# A minibinder against the strands and loops of PqqD

A tryptophan in a loop near the C terminus is the most distinctive residue of this site on coenzyme PQQ synthesis protein D (PqqD) from Cyanophyceae. The site also takes in valine-rich strands, a pair of helical leucines and several acidic side chains.

Target sequence: MEQHQVFRVNSPQVVCEMIDEEVVIVHLEKGYYYSLLKTGAEVWSRIERRIDSHSIIQEITQAYDGSAEEIATAIDEFLENLQREELIIADSTMESATTDNNKIVEITNKRRFEKPLLEKFTDMEDLLLLDPIHEVDVEAGWPNAKTA

Starting binder, 75 residues in three helices: SRFRRYNQNYPELAPYFRELLYLVRSYGRFKRAAAAGLISEKERKRQEKEYEAAFKDLYRRFDEKAEELERELNQ

Predicted structure:
């Protein structure tokens, strides 16, 4: 029995965009911002394409120079972290995407594998959860934002 | 955040979510530079205030648009 999971981004609570090779992620319910670069961004891209966890590990192992066991462990831990942060969820549809049409290419001079890191910023919570202040009818002094 | 209520129901709001992500990325890069000691404390405080104002302005514009769309749907 093969162990593989298909994930999906936890939409609509999570929004994300790839900007200049960086995946920028916001969890709108929690008010947290996250950043993924390099290997983390490559894993995220494959999650968005509904590629299962086993295939993600296989593709990264083929693309990078590093121990297959170390890479598998690092990616499993990364996927668990994404799930713990509620950025991805297990897909219950039973439908698995086929492996990407990328051809198996013998790669020489591979880049060294770097453990994927989920960078998390929690000091935006007040800014990301803030509802706009409608006009405040406060007789005891209007906010300092009044400029003639 | 009101963003969570409208993301999927109103494609007209997609530009605001994209603007949010760009603003968040800009802020994150600023935070990393500050943590690396590349920004003086005075400049850090100034930029924090500018970012706060930018987020508030985005939310104000988003809420105005969302209220407009909800009003149109309730007619």
């Amino acid at each position: 029995m093969e162990q593989h999971q298909v994930f999906r981004v936890n939409s609509p609570q999570v929004v994300c965009e790839m900007i200049d090779e960086e995946v920028v992620i916001v969890h709108l319910e929690k008010g947290y911002y996250y950043s993924l670069l390099k290997t983390g961004a490559e894993v995220w891209s494959r999650i968005e394409r509904r590629i299962d966890s086993h295939s993600i590990i296989q593709e990264i192992t083929q693309a990078y120079d590093g121990s297959a066991e170390e890479i598998a462990t690092a990616i499993d831990e990364f996927l668990e972290n994404l799930q713990r942060e509620e950025l991805i969820i297990a897909d219950s549809t039973m439908e698995s995407a086929t492996t990407d049409n990328n051809k198996i290419v013998e790669i020489t001079n591979k880049r060294r594998f770097e453990k994927p890191l989920l960078e998390k910023f929690t000091d935006m919570e007040d800014l990301l959860l803030l509802d706009p202040i409608h006009e405040v009818d406060v007789e005891a002094g209007w906010p300092n934002a009044k400029t003639a | 955040s009101r963003f969570r209520r409208y993301n999927q129901n109103y494609p007209e709001l997609a530009p605001y979510f994209r603007e949010l992500l760009y603003l968040v990325r800009s802020y994150g890069r600023f935070k990393r530079a500050a943590a690396a000691g590349l920004i003086s404390e005075k400049e850090r405080k100034r930029q924090e205030k500018e970012y706060e104002a930018a987020f508030k302005d985005l939310y104000r514009r988003f809420d105005e648009k969302a209220e407009e769309l909800e009003r149109e749907l309730n007619q």

Every structure and outcome here comes from computation, and none has been measured in an experiment. Each candidate adds mutations to the working design, the best sequence so far, and is compared with it.

## The central helix and its flanks

Predicted affinity with leucine in place of Phe17 and arginine in place of Leu21 turns out lower. In the binder's second, central helix, Leu21 lies across target Val15, Cys16, Glu17, Val24 and Val26. Arginine forms a salt bridge with target Glu17 but gives up the last two valines, and the binder shifts. Position 17 also loses its faint contact with target Val15 and Leu28. A charged group may suit this nonpolar surface poorly, although the two mutations are not separated here. Neither is kept.

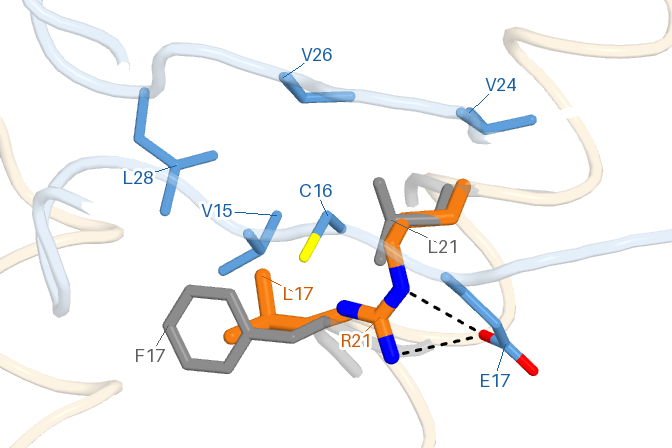
Arginine in place of Leu21 and leucine in place of Phe17, with old side chains gray, new ones orange, and target residues including Val15, Glu17, Val24 and Val26 blue. Dashes in these pictures mark polar contacts in a single prediction; the description keeps to bonds found in a majority of the models.

Methionine in place of Arg4, together with tyrosine in place of Arg29, renders the binder more potent at binding in the prediction. In the first helix, Arg4 touches target Leu28 and pairs with target Glu29, whereas methionine finds no lasting partner. In the central helix, tyrosine replaces a salt bridge to target Glu22 with a hydrogen bond. These contacts do not readily explain the gain, and neither mutation can be credited alone. Both enter the working design.

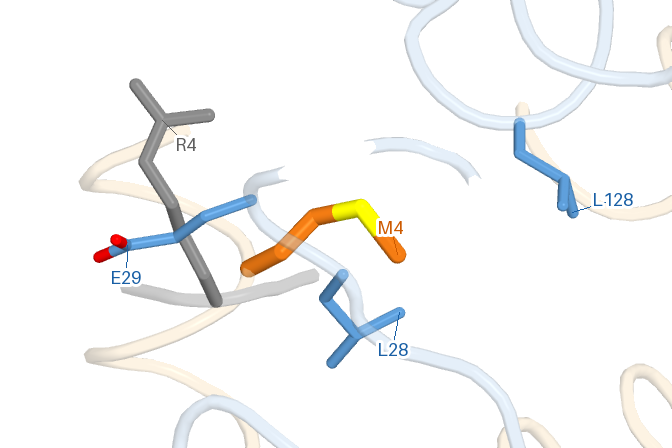
Methionine in place of Arg4, with target Leu28, Glu29 and Leu128.

For the candidate with glutamate in place of Lys49, the computed affinity holds roughly steady. Neither side chain at this third-helix position makes sustained contact with the target, which probably explains why reversing the charge matters little, even though the binder moves. Lys49 stays.

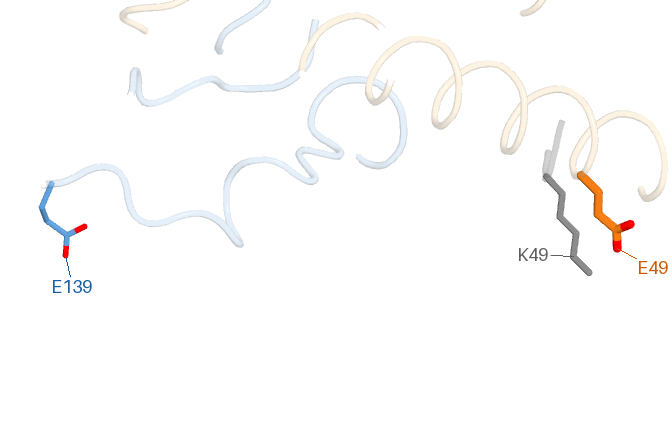
Glutamate in place of Lys49, with target Glu139.

With leucine in place of Phe17 and tyrosine in place of Lys49, predicted binding stays about where it was. In the working design, Phe17 rests against target Val15 and Leu28. Leucine holds neither contact, and binder position 49 remains uninvolved. The ring thus appears dispensable here, which points to Arg21 as the likelier liability in the first candidate. The pair is not adopted.

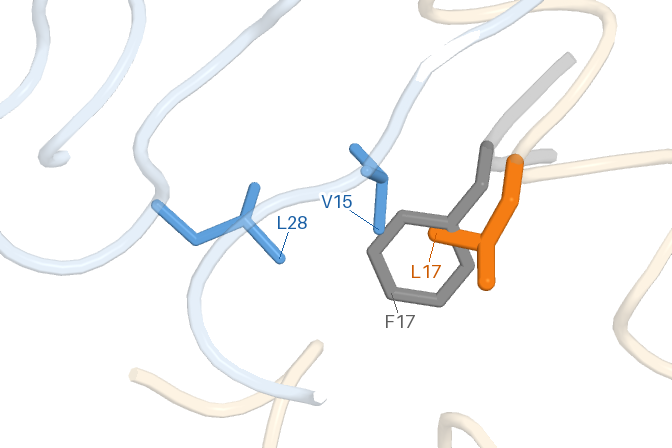
Leucine in place of Phe17, with target Val15 and Leu28.

## The face of the target's strands

Modelled affinity with phenylalanine in place of both Leu20 and Leu21 turns out essentially unchanged. Binder Leu20 only grazes target Leu28 and Leu128, while the larger ring settles against both and against target Val26. Binder Phe21 loses that valine but retains target Val15, Cys16, Glu17 and Val24 as the binder repositions. One ring may make up for what the other gives away. Both leucines stay.

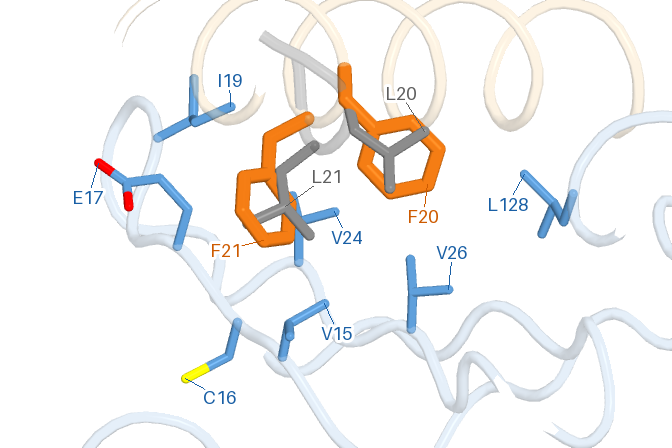
Phenylalanine in place of Leu20 and Leu21, with target Val15, Glu17, Val24, Val26 and Leu128.

Tryptophan in place of Leu21 is predicted to render the binder far less potent at binding the target. The indole still meets target Val15, Cys16 and Glu17, but no longer target Val24 or Val26. The binder shifts, its Arg18 loses a salt bridge to target Glu17, and its Gln8 leaves target Pro12. Tryptophan seems too bulky to seat the helix on the strands as leucine does, so hydrophobicity alone appears insufficient. The mutation is dropped.

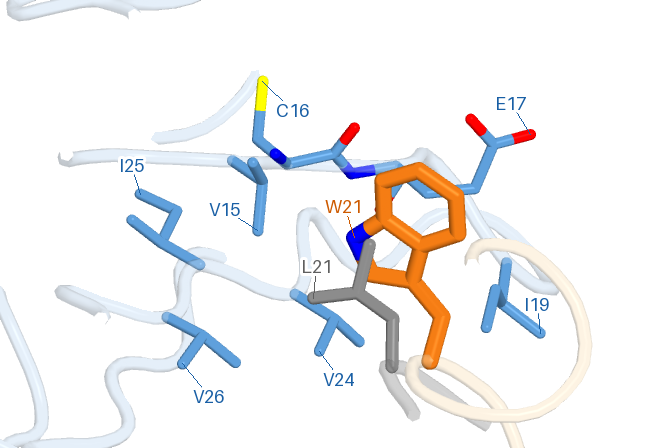
Tryptophan in place of Leu21, with target Val15, Cys16, Glu17, Val24 and Val26.

## The edge around target Phe121

For the candidate with glutamate in place of Arg32, the expected affinity holds about level. Arg32, farther along the binder's central helix, leans on target Phe121. Glutamate loses that contact and brings a negative charge close to target Glu119, yet the likely repulsion carries no evident cost. The working design keeps arginine.

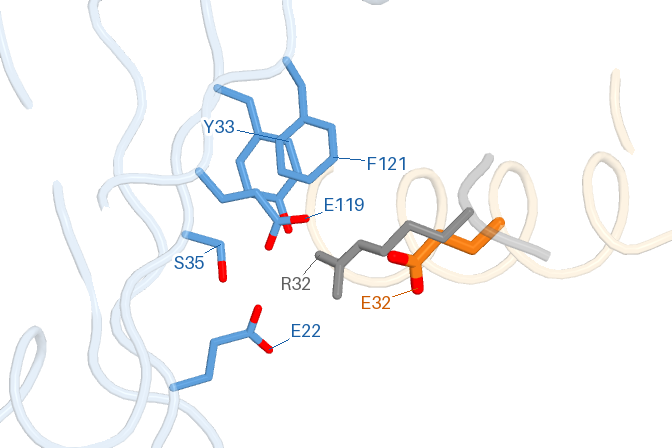
Glutamate in place of Arg32, with target Glu22, Tyr33, Glu119 and Phe121.

With methionine in place of Arg32, computed binding goes down. Methionine leaves target Phe121 without finding another stable contact, and the binder changes position. Because glutamate loses the same contact without penalty, the contacts do not account for this decline. Arg32 again stays.

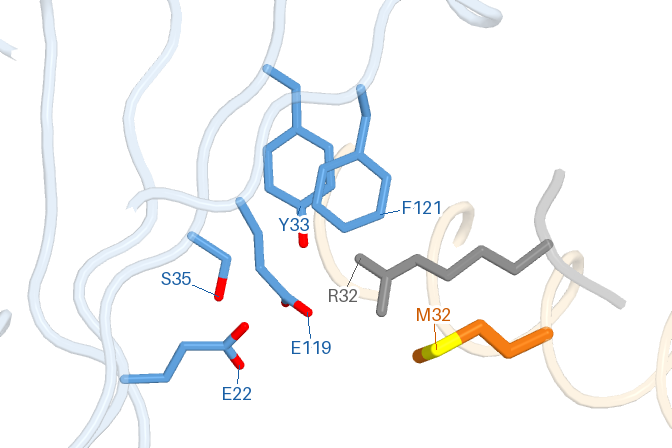
Methionine in place of Arg32, with target Glu22, Tyr33, Glu119 and Phe121.

Predicted affinity with valine in place of Phe17 and tyrosine in place of Lys49 turns out much the same. Back on the strands, the smaller valine keeps target Val15 but does not reach target Leu28, and the tyrosine again has no regular partner. Binder position 17 seems to tolerate smaller nonpolar side chains. Neither mutation is carried forward.

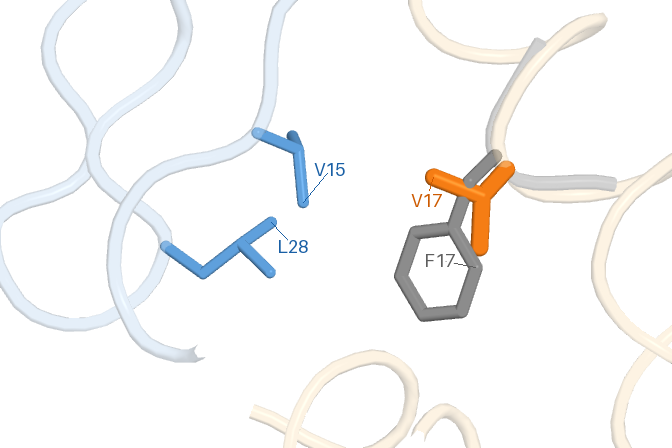
Valine in place of Phe17, with target Val15 and Leu28.

Arginine in place of Gly28 renders the modelled binder neither appreciably more nor less potent at binding. This central-helix glycine just brushes target Tyr33 and Met124. Arginine lies against target Tyr33 and Phe121 and forms a salt bridge with target Glu22. Meanwhile, binder Arg32 loses its hold on Phe121, so the new side chain may partly be taking over an existing role. Gly28 is retained.

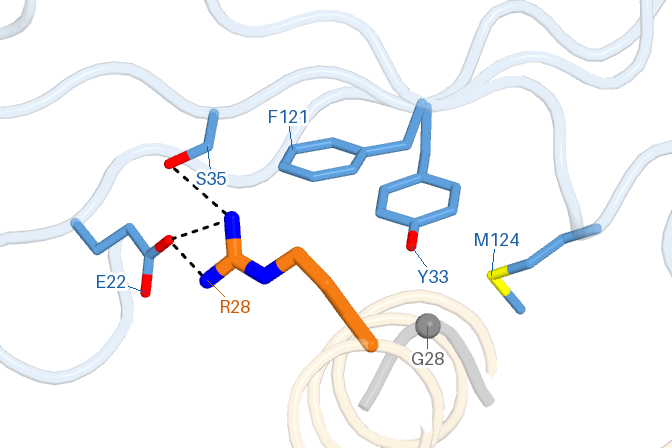
Arginine in place of Gly28, with target Glu22, Tyr33, Phe121 and Met124.

For the candidate with arginine in place of Lys31, the predicted affinity improves. In the working design, this central-helix lysine touches target Asp123 without the salt bridge it makes in the starting complex. Arginine both touches the aspartate and pairs with it, plausibly because its broad guanidinium group engages a carboxylate well. The binder also shifts, and its Asn7 gains a hydrogen bond to the backbone of target Pro12, which may contribute. Arg31 joins the working design.

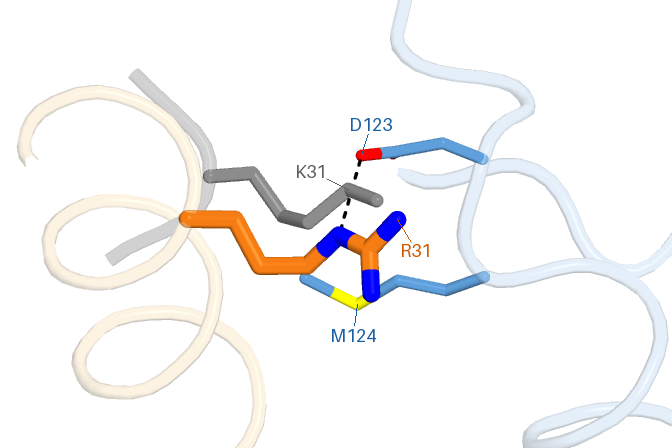
Arginine in place of Lys31, with target Asp123 and Met124.

## The nonpolar patch around target Val26

With arginine in place of the binder's Val24, modelled binding goes down sharply. The valine nestles against target Val26, Tyr33 and Met124. Arginine reaches the same residues, but the binder is displaced, and its Arg32 trades a hydrogen bond to target Tyr33 for a salt bridge to target Glu119. The probable cost is a long, charged side chain crowded into a largely nonpolar space with no acidic partner. Valine stays.

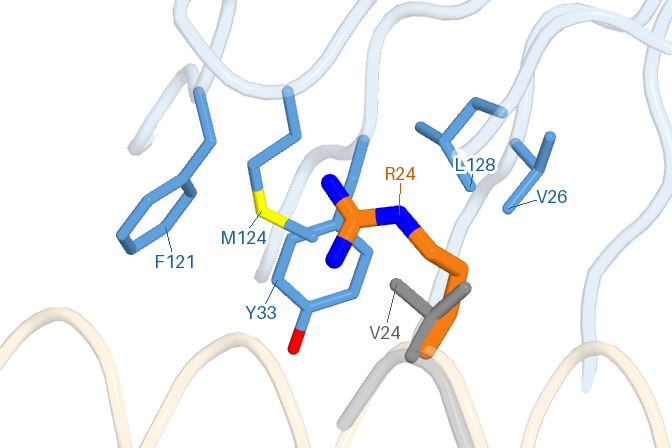
Arginine in place of binder Val24, with target Val26, Tyr33 and Met124.

Computed affinity with alanine in place of Leu21 turns out lower. Leucine here spans target Val15, Cys16, Glu17, Val24, Ile25 and Val26, while alanine's methyl group reaches only Glu17. Taken with the tryptophan result, this suggests that the position needs enough nonpolar bulk to cover the strands without crowding them. Leu21 is kept.

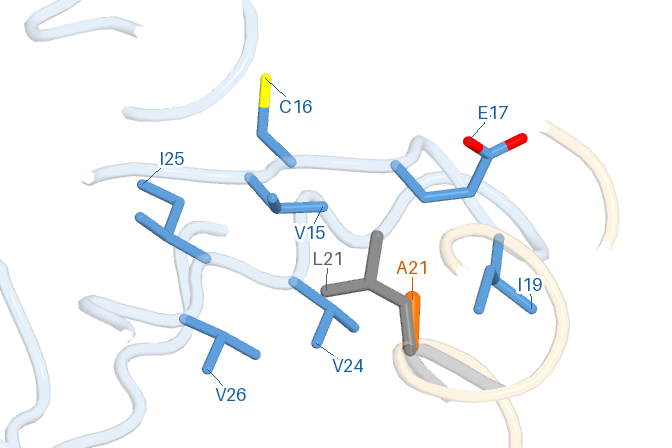
Alanine in place of Leu21, with target Val15, Glu17, Val24, Ile25 and Val26.

## The outer helices and the target's loops

Valine in place of Met4 is predicted to render the binder more potent at binding the target. In the current working design, Met4 of the first helix contacts target Pro12, Gln13 and Glu29. Valine keeps these and adds target Leu28. Nearby, binder Ser1 gains a backbone hydrogen bond to target Glu29, and binder Arg2 a salt bridge to target Asp131. The original arginine also touches Leu28, so the benefit may come from a compact side chain letting this end of the helix settle more closely. Val4 is carried forward.

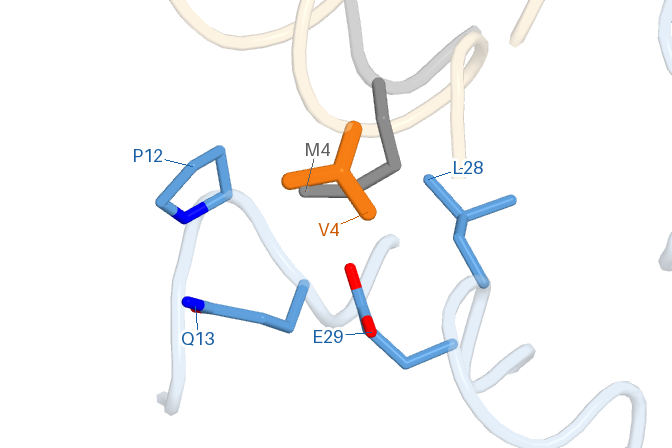
Valine in place of Met4, with target Pro12, Gln13, Leu28 and Glu29.

For the candidate with valine in place of Phe3 and histidine in place of Phe17, the expected affinity declines. Binder Phe3 bridges target Leu28 and Pro132, but valine reaches only the leucine. Histidine keeps target Val15 and loses target Leu28. The binder's Arg2 salt bridge and Asn7 hydrogen bond also disappear. Since position 17 tolerates other replacements, losing Phe3 is a plausible cause, though the more polar histidine may share the responsibility. Both phenylalanines stay.

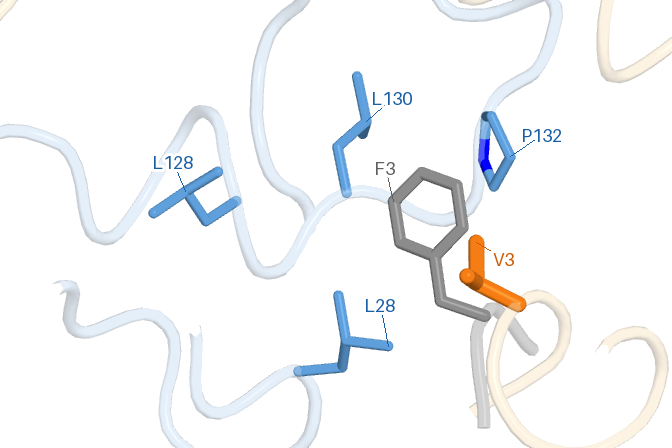
Valine in place of Phe3, with target Leu28, Leu128, Leu130 and Pro132.

With leucine in place of Glu52, predicted binding stays about level. In the binder's third helix, Glu52 lies against the target's loop tryptophan, Trp142, and hydrogen bonds to its backbone. The leucine side chain cannot form that bond and keeps no consistent contact, suggesting that these interactions add little overall. The mutation is not kept.

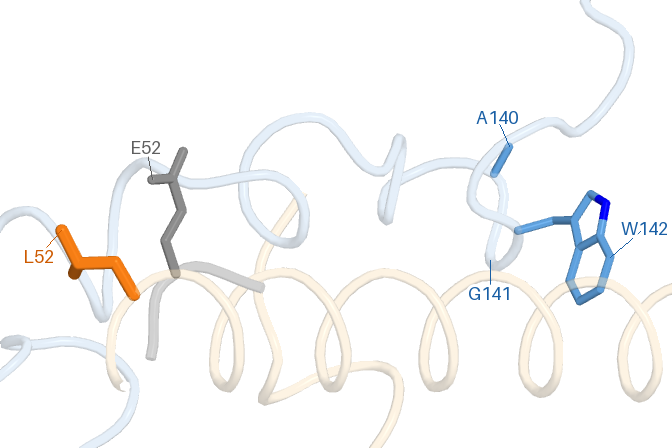
Leucine in place of Glu52, with target Ala140, Gly141 and Trp142.

## The interface as a whole

The best design carries valine in place of Arg4, tyrosine in place of Arg29 and arginine in place of Lys31. It is predicted to bind far better than the starting binder, and its interface is modelled with confidence.

Final sequence: SRFVRYNQNYPELAPYFRELLYLVRSYGYFRRAAAAGLISEKERKRQEKEYEAAFKDLYRRFDEKAEELERELNQ

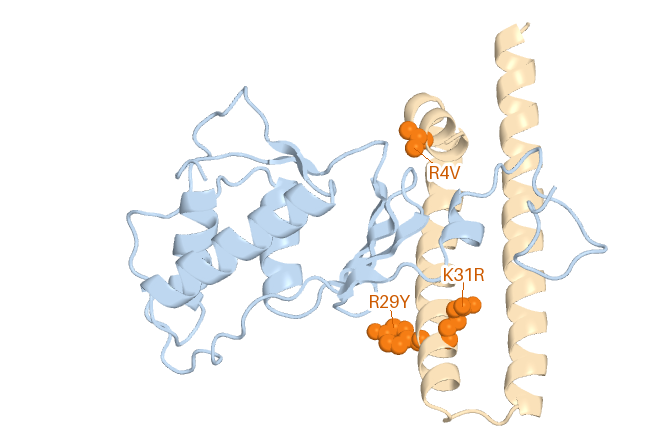
The whole final complex, with the target pale blue, the binder pale orange and the side chains that differ from the start as orange spheres.

The predictions favor a central helix that presents well-fitted nonpolar side chains to the target's strands. Binder Leu21 and Val24 appear to carry this core, the first spanning the strand valines and the second meeting target Val26, Tyr33 and Met124. Phenylalanine at binder position 21 is tolerated when accompanied by phenylalanine at 20.

Around the core, the predictions favor arginine at binder position 31, facing target Asp123, and a compact valine at position 4, beside target Pro12 and Leu28. Binder Tyr29 and Phe3 also appear suitable, though the evidence comes only from paired mutations. Binder Arg25 pairs with target Asp20 and Glu22, and binder Phe55 and Tyr59 engage target Leu127, but no candidate tests them. Binder positions 17, 28, 49 and 52 each accept at least one replacement with little predicted effect.

The changes to avoid, according to the predictions, are above all tryptophan at binder position 21 and arginine at 24, followed by alanine and probably arginine at 21, and methionine at 32.